User: The target is an MG2 domain protein from Cytophagales.

Target sequence: MKKMLTLALIATLGLGGYANAENVNLEVMTEVKNSNNKVKVILKEGLGKVKLEVLDQNGKKLHQQTVFVKQDLMVPYDLSELPIGKYQLKIESGSKSSSGEAATYAIERKITKSELPLMAYRKDLEDNSIKLTVIGLEDLGVKVKIMGKSGKELFEEKIDQPNAFTKIYHFNNINKKEVSIQVTDAMGRQKVL

Starting minibinder sequence: MITRELEGWIITIEPENENVLIARARKGDKTAKLTLLYDEVELSEEQIDKDAEFLLSFALAKN

Backbone model:
């Protein structure tokens, strides 16, 4: 049933001078998935020679390669080193060169969690104390470095607390206004308070 | 050769050379094969698990 319907459609397209035999439908034979700043290009068997290009939003070519698709093929791209923004993946068949026979897919380089600002806050309290609040932690192992006047290290500790923590530091022989606090999270993000 | 079992599928991943992994999936009569082209093949457990999950999604779409 389905095969007979398919054959009727193909026969209609196959009247002399087979355009279908020489024209590859790139949109049917290609798929592009973009997630987590990675792109997976799926190229179906039968495509043959294919040119892949990564373009910026202005159409400037950033990368190109040519692959020969003998069997179903996945070609990965990693956008992590590109600036945040919109990009395009262009796929061209290499069997017949034509400016109108390309498939173009929108892809995007998004900001990652490690690129978001470290959410750490200082509140100066009475009794010469400082309240440190850190939120939005995903990984354990926050380093807190307490520095005095001229930047000399007074104290350092590692805090293994999921999600968020609050600590109060009391100072006896140094004014809290001379203290700075460096927070480094497990991803290496730093903030000086 | 690395093997994973996901949702009743048997998935095998085998490096062919430094740039190519061959991934196969099978469940009964259903099969799928996908060539994975990398700049450099990495066989870490984390990457293998990601490749196996992707192959499963590809196999389900093809069958």
């Amino acid at each position: 049933m389905k095969k007979m319907l398919t054959l009727a459609l193909i026969a209609t397209l196959g009247l002399g001078g087979y355009a279908n035999a020489e024209n590859v439908n790139l949109e049917v034979m290609t798929e592009v998935k973009n997630s987590n700043n990675k792109v997976k290009v799926i190229l179906k068997e039968g495509l043959g020679k294919v040119k892949l290009e990564v373009l910026d939003q202005n159409g400037k070519k950033l990368h190109q390669q040519t692959v020969f698709v003998k069997q179903d093929l996945m070609v990965p791209y990693d956008l992590s080193e590109l600036p945040i923004g919109k990009y395009q993946l262009k796929i061209e068949s290499g069997s017949k060169s034509s400016s109108g026979e390309a498939a173009t897919y929108a892809i995007e380089r998004k900001i990652t969690k490690s690129e978001l600002p470290l959410m750490a806050y200082r509140k100066d309290l009475e009794d010469n104390s400082i309240k440190l609040t850190v939120i939005g932690l995903e990984d354990l192992g926050v380093k807190v470095k307490i520095m005095g006047k001229s930047g000399k290290e007074l104290f350092e500790e590692k805090i293994d607390q999921p999600n968020a923590f609050t600590k109060i530091y009391h100072f006896n022989n140094i004014n809290k206004k001379e203290v700075s606090i460096q927070v480094t999270d497990a991803m290496g993000r730093q903030k000086v308070l | 050769m690395i093997t994973r079992e996901l949702e009743g599928w048997i998935i095998t991943i085998e490096p062919e050379n430094e740039n190519v992994l061959i991934a196969r999936a099978r469940k009964g009569d259903k099969t799928a094969k996908l060539t994975l082209l990398y700049d450099e093949v990495e066989l870490s457990e984390e990457q293998i698990d990601k490749d196996a999950e992707f192959l499963l999604s590809f196999a389900l779409a093809k069958n």

All structures and effects on binding here are computed predictions, not measurements.

In the first round, what does binder Tyr38 to Thr do?

Reply: Predicted binding is about the same, so the starting design remains the parent, the best design so far. Tyr38 sits in a loop and rests against target Pro76. With Thr, the binder shifts and this position only grazes target Leu7, which suggests that the ring's contact with Pro76 is dispensable.

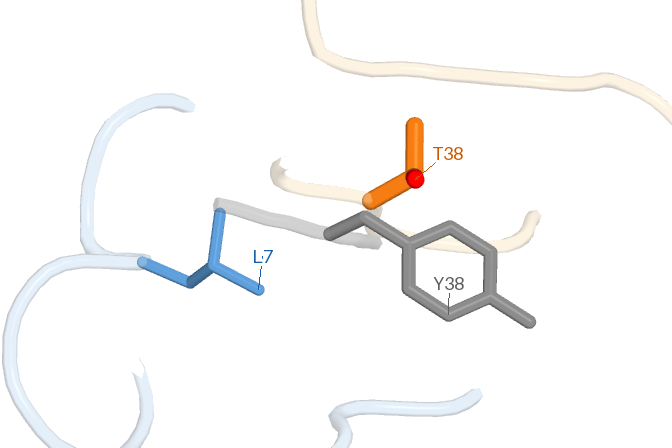
Binder Tyr38 to Thr near target Leu7, with the old side chain in gray, the new one in orange and target residues in blue. Dashes in these pictures mark polar contacts in a single prediction; the text follows the consensus of the predictions, so the two can differ.

User: What about Phe58 to Ile, in the binder's helix?

Reply: This variant is expected to be a much weaker binder, and Phe58 stays. The ring lies against target Ile42 and Asp72, whereas the Ile variant cannot be placed reliably on the target. Ile is also hydrophobic, but its shorter, branched shape may be a poor replacement for a broad aromatic face.

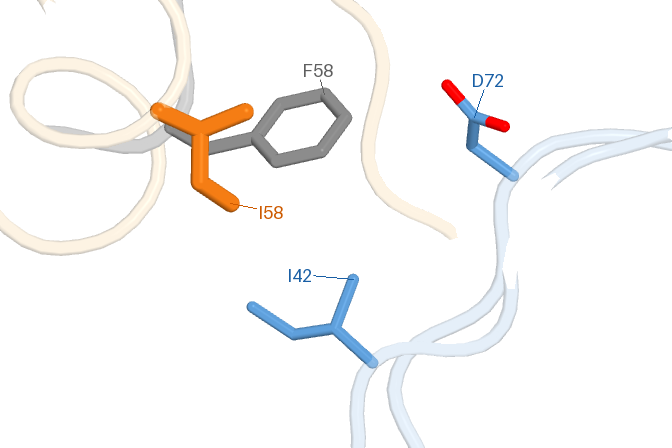
Binder Phe58 to Ile, overlaid on the parent's pose beside target Ile42 and Asp72.

User: And binder Leu37 to Glu?

Reply: The substitution is predicted to destabilize the complex greatly and is dropped. Leu37, in the binder's fourth strand, makes a backbone hydrogen bond with target Met74 and packs against target Val75. No dependable arrangement emerges with Glu, possibly because a charge is costly to bury beside that nonpolar side chain.

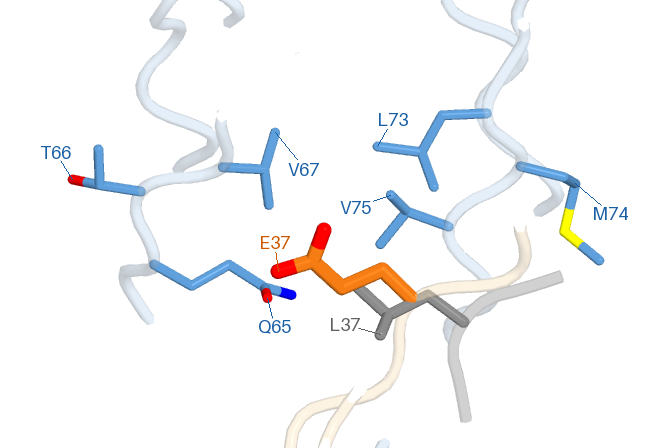
Binder Leu37 to Glu, with target residues including Leu73, Met74 and Val75.

User: How does Leu34 to Ile, on the same binder strand, fare?

Reply: It is expected to give a stronger binder, and Ile34 joins the parent. Leu34 touches target Asp72, Leu73 and Met74. In this prediction Ile keeps Asp72 and Leu73, while binder Phe58 loses its contact with target Ile42. These contacts do not explain the gain. One possibility is that Ile, which branches near the backbone and favors strands, steadies this segment while retaining the bulk of Leu.

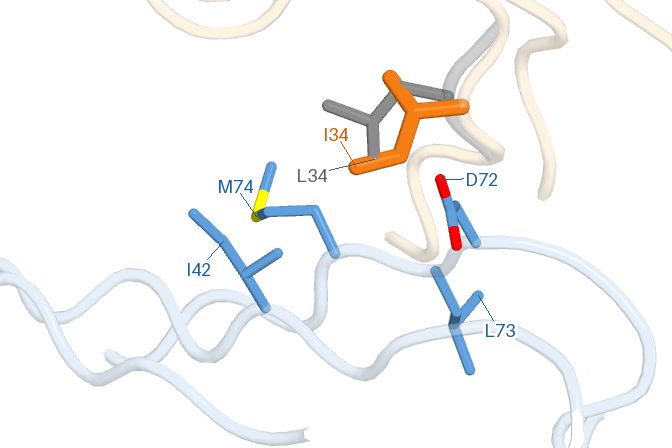
Binder Leu34 to Ile beside target Ile42, Asp72, Leu73 and Met74.

User: What happens with binder Thr35 to Tyr together with Leu36 to His?

Reply: The pair is predicted to destabilize the complex, so neither is kept. Tyr35 preserves the backbone hydrogen bonds that Thr makes with target Asp72 and Met74, but trades packing on target Leu73 for packing and a hydrogen bond with Gln71. His36 meets target Met74 as Leu did, and the binder moves. Losing the Leu73 contact or setting a polar ring against Met74 could be responsible, but the effects cannot be separated.

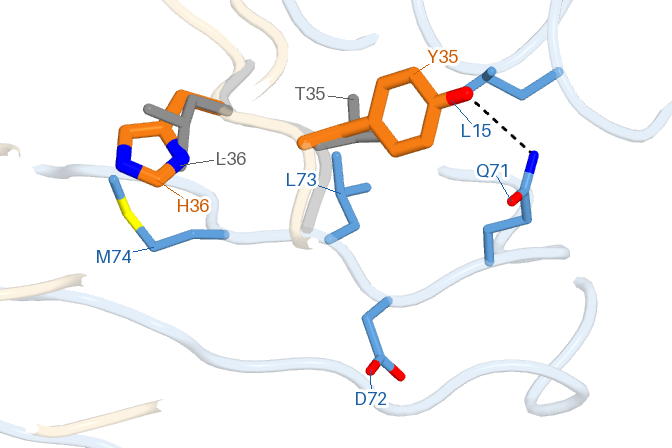
Binder Thr35 to Tyr and Leu36 to His, with target Leu15 and Gln71 through Met74.

User: What does binder Asp39 to Leu do?

Reply: A much weaker binder is expected, so Asp39 is retained. This loop residue lies against target Lys3 and hydrogen bonds to the backbone of target Met4. With Leu, the binder's placement becomes uncertain. A Leu side chain cannot make that bond, and the loop may need a polar or acidic residue here.

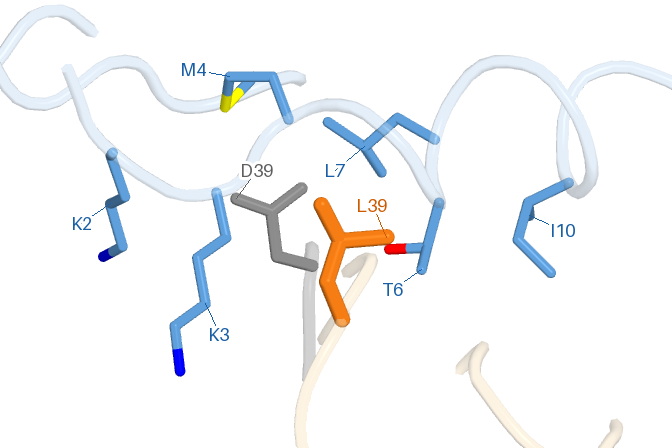
Binder Asp39 to Leu, overlaid on the parent's pose near target residues including Lys2, Lys3 and Met4.

User: How about Lys50 to Glu with Lys62 to Glu, both in the binder's helix?

Reply: Together they are predicted to stabilize the complex, and both are carried forward. Lys50 has no lasting contact with the target, whereas Glu50 forms salt bridges with target Lys38 and Lys40. Position 62 exchanges a salt bridge with target Asp72 for one with target Lys44, although Glu62 remains near the like charge of Asp72. The pose shifts, and binder Ser57 gains a hydrogen bond to target Lys33. Acidic side chains appear to suit this lysine-rich surface, though neither substitution can take the credit alone.

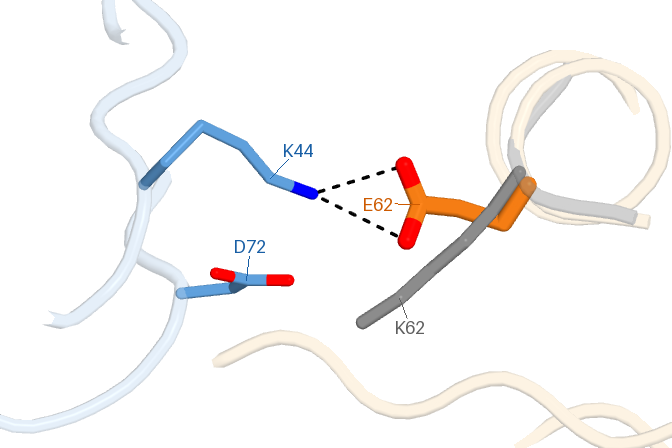
Binder Lys62 to Glu with target Lys44 and Asp72.

User: What follows from changing the binder's own Lys33 to Tyr?

Reply: That is expected to make a weaker binder, and the parent stands. On the fourth strand, Lys33 only brushes target Gln71 and Asp72, and Tyr brushes just Gln71. Binder Thr35 moves its packing from target Leu73 to Gln71 and gains a hydrogen bond to the Asp72 backbone, while target Lys40 switches its salt bridge from binder Glu50 to Asp51. The cost may lie in these indirect changes.

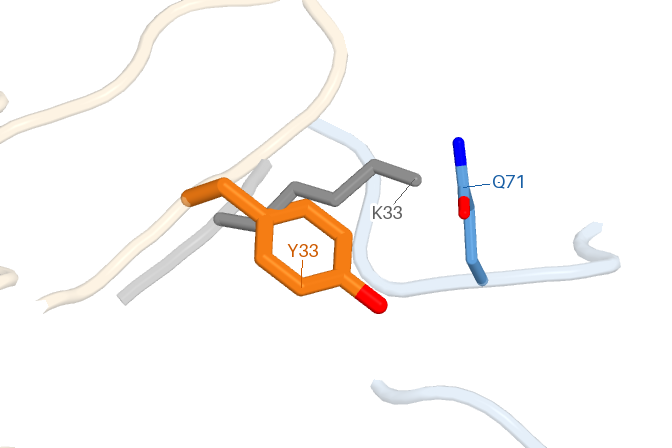
Binder Lys33 to Tyr beside target Gln71.

User: And binder Ile34 to Val?

Reply: Val is predicted to destabilize the complex severely, so Ile34 stays. In the current parent, Ile contacts target Asp72, Leu73 and Met74, but the Val variant has no trustworthy docked position. Since Val also favors strands and is a carbon smaller, the position seems to need the bulk that Leu and Ile share.

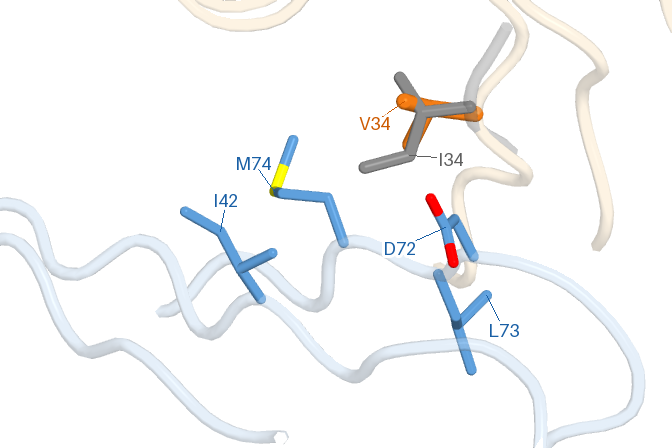
Binder Ile34 to Val with target Ile42, Asp72, Leu73 and Met74.

User: What is the result for binder Leu37 to Met?

Reply: The variant is expected to be a weaker binder and is set aside. The backbone hydrogen bond with target Met74 survives, but the packing against target Val75 disappears. The flexible, unbranched Met may fit that spot less snugly than Leu.

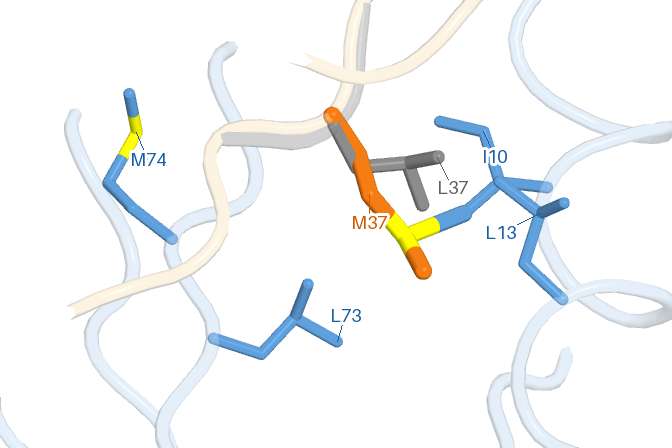
Binder Leu37 to Met with target Ile10, Leu13, Leu73 and Met74.

User: And binder Leu37 to Gln?

Reply: This too is predicted to destabilize the complex, leaving Leu37 in place. Gln keeps both the backbone bond with target Met74 and the contact with Val75, and adds a hydrogen bond to target Gln65. Elsewhere, binder Gln47 hydrogen bonds to target Lys38, and binder Asp51 replaces Glu50 as the partner of target Lys40. Touching Val75 is apparently not enough: nonpolar character and shape probably both matter.

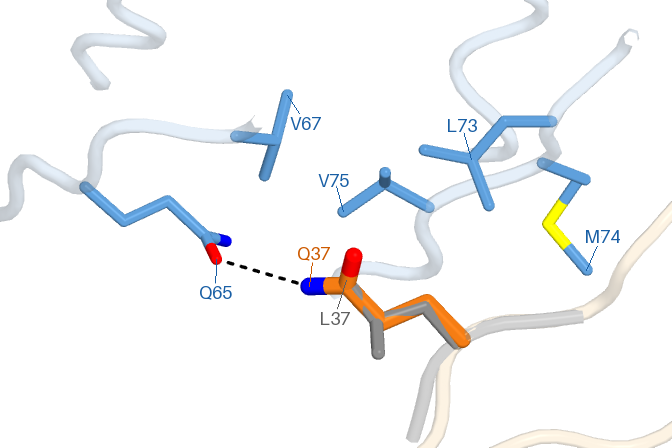
Binder Leu37 to Gln with target residues including Gln65, Met74 and Val75.

User: How does a round with binder Glu40 to Tyr and Glu50 to Gln turn out?

Reply: It is expected to yield a far weaker binder, and neither substitution is adopted. Loop position 40 makes no consistent target contact as Glu or Tyr. Neutral Gln50 gives up the salt bridges with target Lys38 and Lys40 and merely skims Lys38. As the binder shifts, its Leu37 loses target Val75 and its Ser57 loses target Lys33. The missing charge at 50 is a plausible cause, but Tyr40 may contribute.

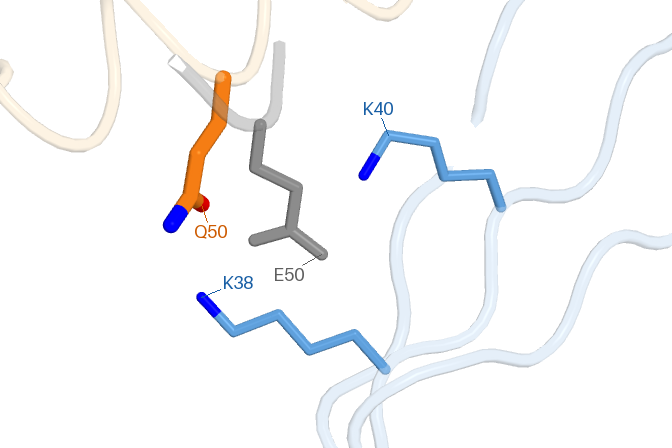
Binder Glu50 to Gln with target Lys38 and Lys40.

User: What about binder Tyr38 to Trp?

Reply: Trp is predicted to destabilize the complex, so the parent keeps Tyr38. The contact with target Pro76 goes, and Trp finds no steady partner. In the altered pose, binder Gln47 hydrogen bonds to target Lys38, and target Lys40 passes from binder Glu50 to Asp51. Because Thr loses Pro76 without an evident penalty, the bulk of Trp or the accompanying rearrangement is the likelier problem.

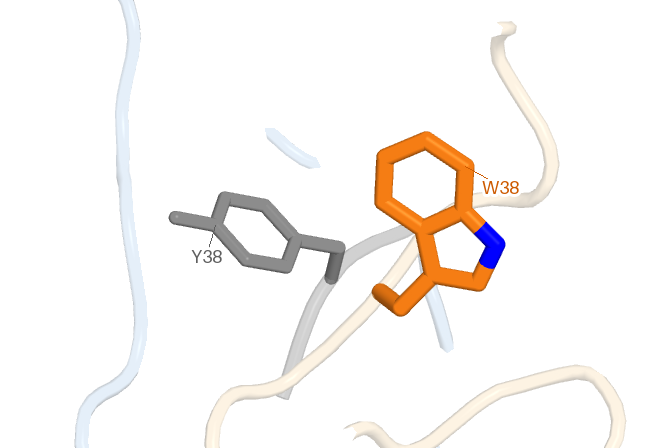
Binder Tyr38 to Trp, with no target residue near enough to be drawn.

User: What do binder Asp39 to Glu and Phe58 to Tyr do together?

Reply: The complex is predicted to be about as stable as before, and the parent is unchanged. Asp39 has packing and a salt bridge with target Lys3, while Glu only lightly touches target Lys2, Met4 and Leu5. Tyr58 keeps the ring against target Asp72 and adds a hydrogen bond to it. Preserving the acid and the aromatic ring may be why the pair is tolerated, although opposing effects could also cancel.

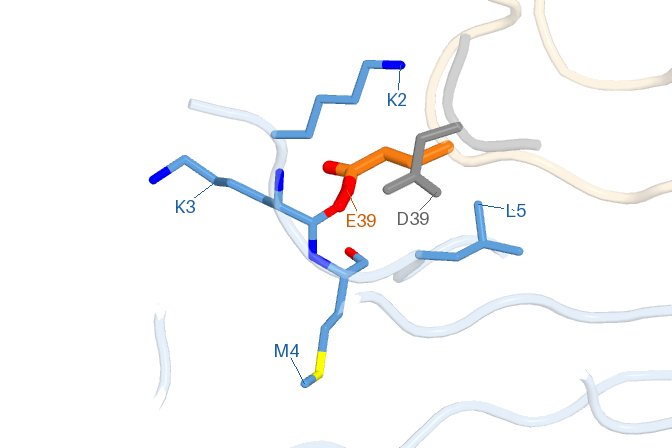
Binder Asp39 to Glu with target Lys2, Lys3, Met4 and Leu5.

User: And binder Glu42 to Asp with Leu60 to Glu?

Reply: This variant is expected to be a stronger binder and becomes the parent. Neither loop position 42 nor helix position 60 has a persistent target contact before or after, so contacts offer no explanation. The added negative charge might complement the target's lysines at a distance, but that is conjecture.

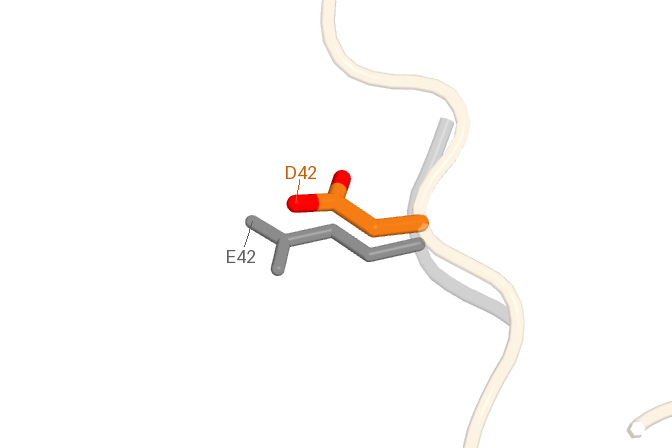
Binder Glu42 to Asp, with no target residue close enough to show.

User: How about binder Thr35 to Met with Ser57 to Trp?

Reply: Essentially no change in binding is predicted, and neither is carried forward. Met35 retains the backbone bonds with target Asp72 and Met74 and the packing on Leu73, and also reaches Gln71. In the helix, Trp57 replaces a hydrogen bond to target Lys33 with packing against target Glu31, Lys33 and Ile42. The wider contact may only offset the lost bond.

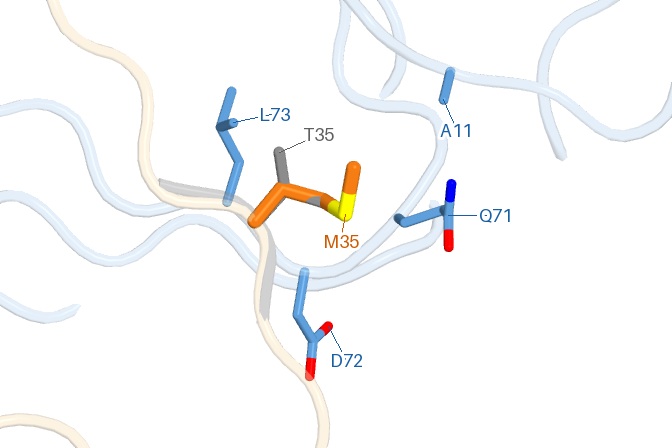
Binder Thr35 to Met with target Ala11, Gln71, Asp72 and Leu73.

User: What happens with binder Lys33 to Tyr plus Leu37 to Val?

Reply: The combination is predicted to destabilize the complex sharply and is not kept. In the parent, Lys33 hydrogen bonds to target Gln71, and Leu37 pairs with the target Met74 backbone and leans on Val75. The variant cannot be positioned with confidence. Tyr33 alone carries a smaller penalty in an earlier parent, which hints that the short Val adds to the damage, though Val is never tried by itself.

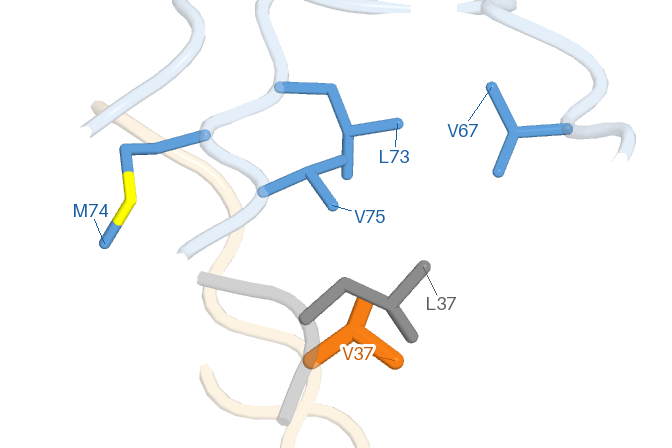
Binder Leu37 to Val, overlaid on the parent's pose with target Val67, Leu73, Met74 and Val75.

User: Which design ranks highest overall, and what does this target want from a binder?

Reply: The best design carries Leu34 to Ile, Glu42 to Asp, Lys50 to Glu, Leu60 to Glu and Lys62 to Glu. It is expected to be a much stronger binder than the start, and its interface is predicted with confidence.

Its sequence is: MITRELEGWIITIEPENENVLIARARKGDKTAKITLLYDEVDLSEEQIDEDAEFLLSFAEAEN

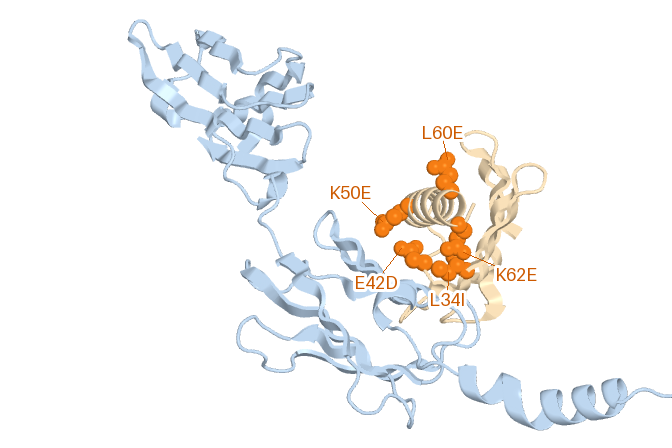
The whole final complex, with the target in pale blue, the binder in pale orange and side chains that differ from the start as orange spheres.

The predictions favor a binder strand that pairs with the target's backbone, Thr35 with target Asp72 and Met74, and Leu37 with Met74. Its side chains do best when nonpolar and closely fitted at three places: Ile34 against target Asp72 through Met74, Leu36 on Met74 and Leu37 on Val75. At its ends, binder Lys33 reaches target Gln71, and Tyr38 makes a seemingly optional contact with target Pro76.

On the helix, they favor aromatic packing flanked by acids. Binder Phe54, which is never varied, lies on target Lys40, Ile42 and Met74, and a ring at 58 covers target Asp72. Binder Glu50 and Glu62 meet target Lys38, Lys40 and Lys44, while Ser57 hydrogen bonds to target Lys33. Binder Asp42 and Glu60 are favored as a pair, without steady contact.

On the binder, the predictions argue against shrinking Ile34, replacing Leu37 with a charged, polar or more flexible residue, and putting Tyr at 33, Trp at 38, Leu at 39 or Ile at 58. Neutralizing Glu50 and introducing Tyr35 or His36 also look unfavorable, though that evidence comes only from paired substitutions.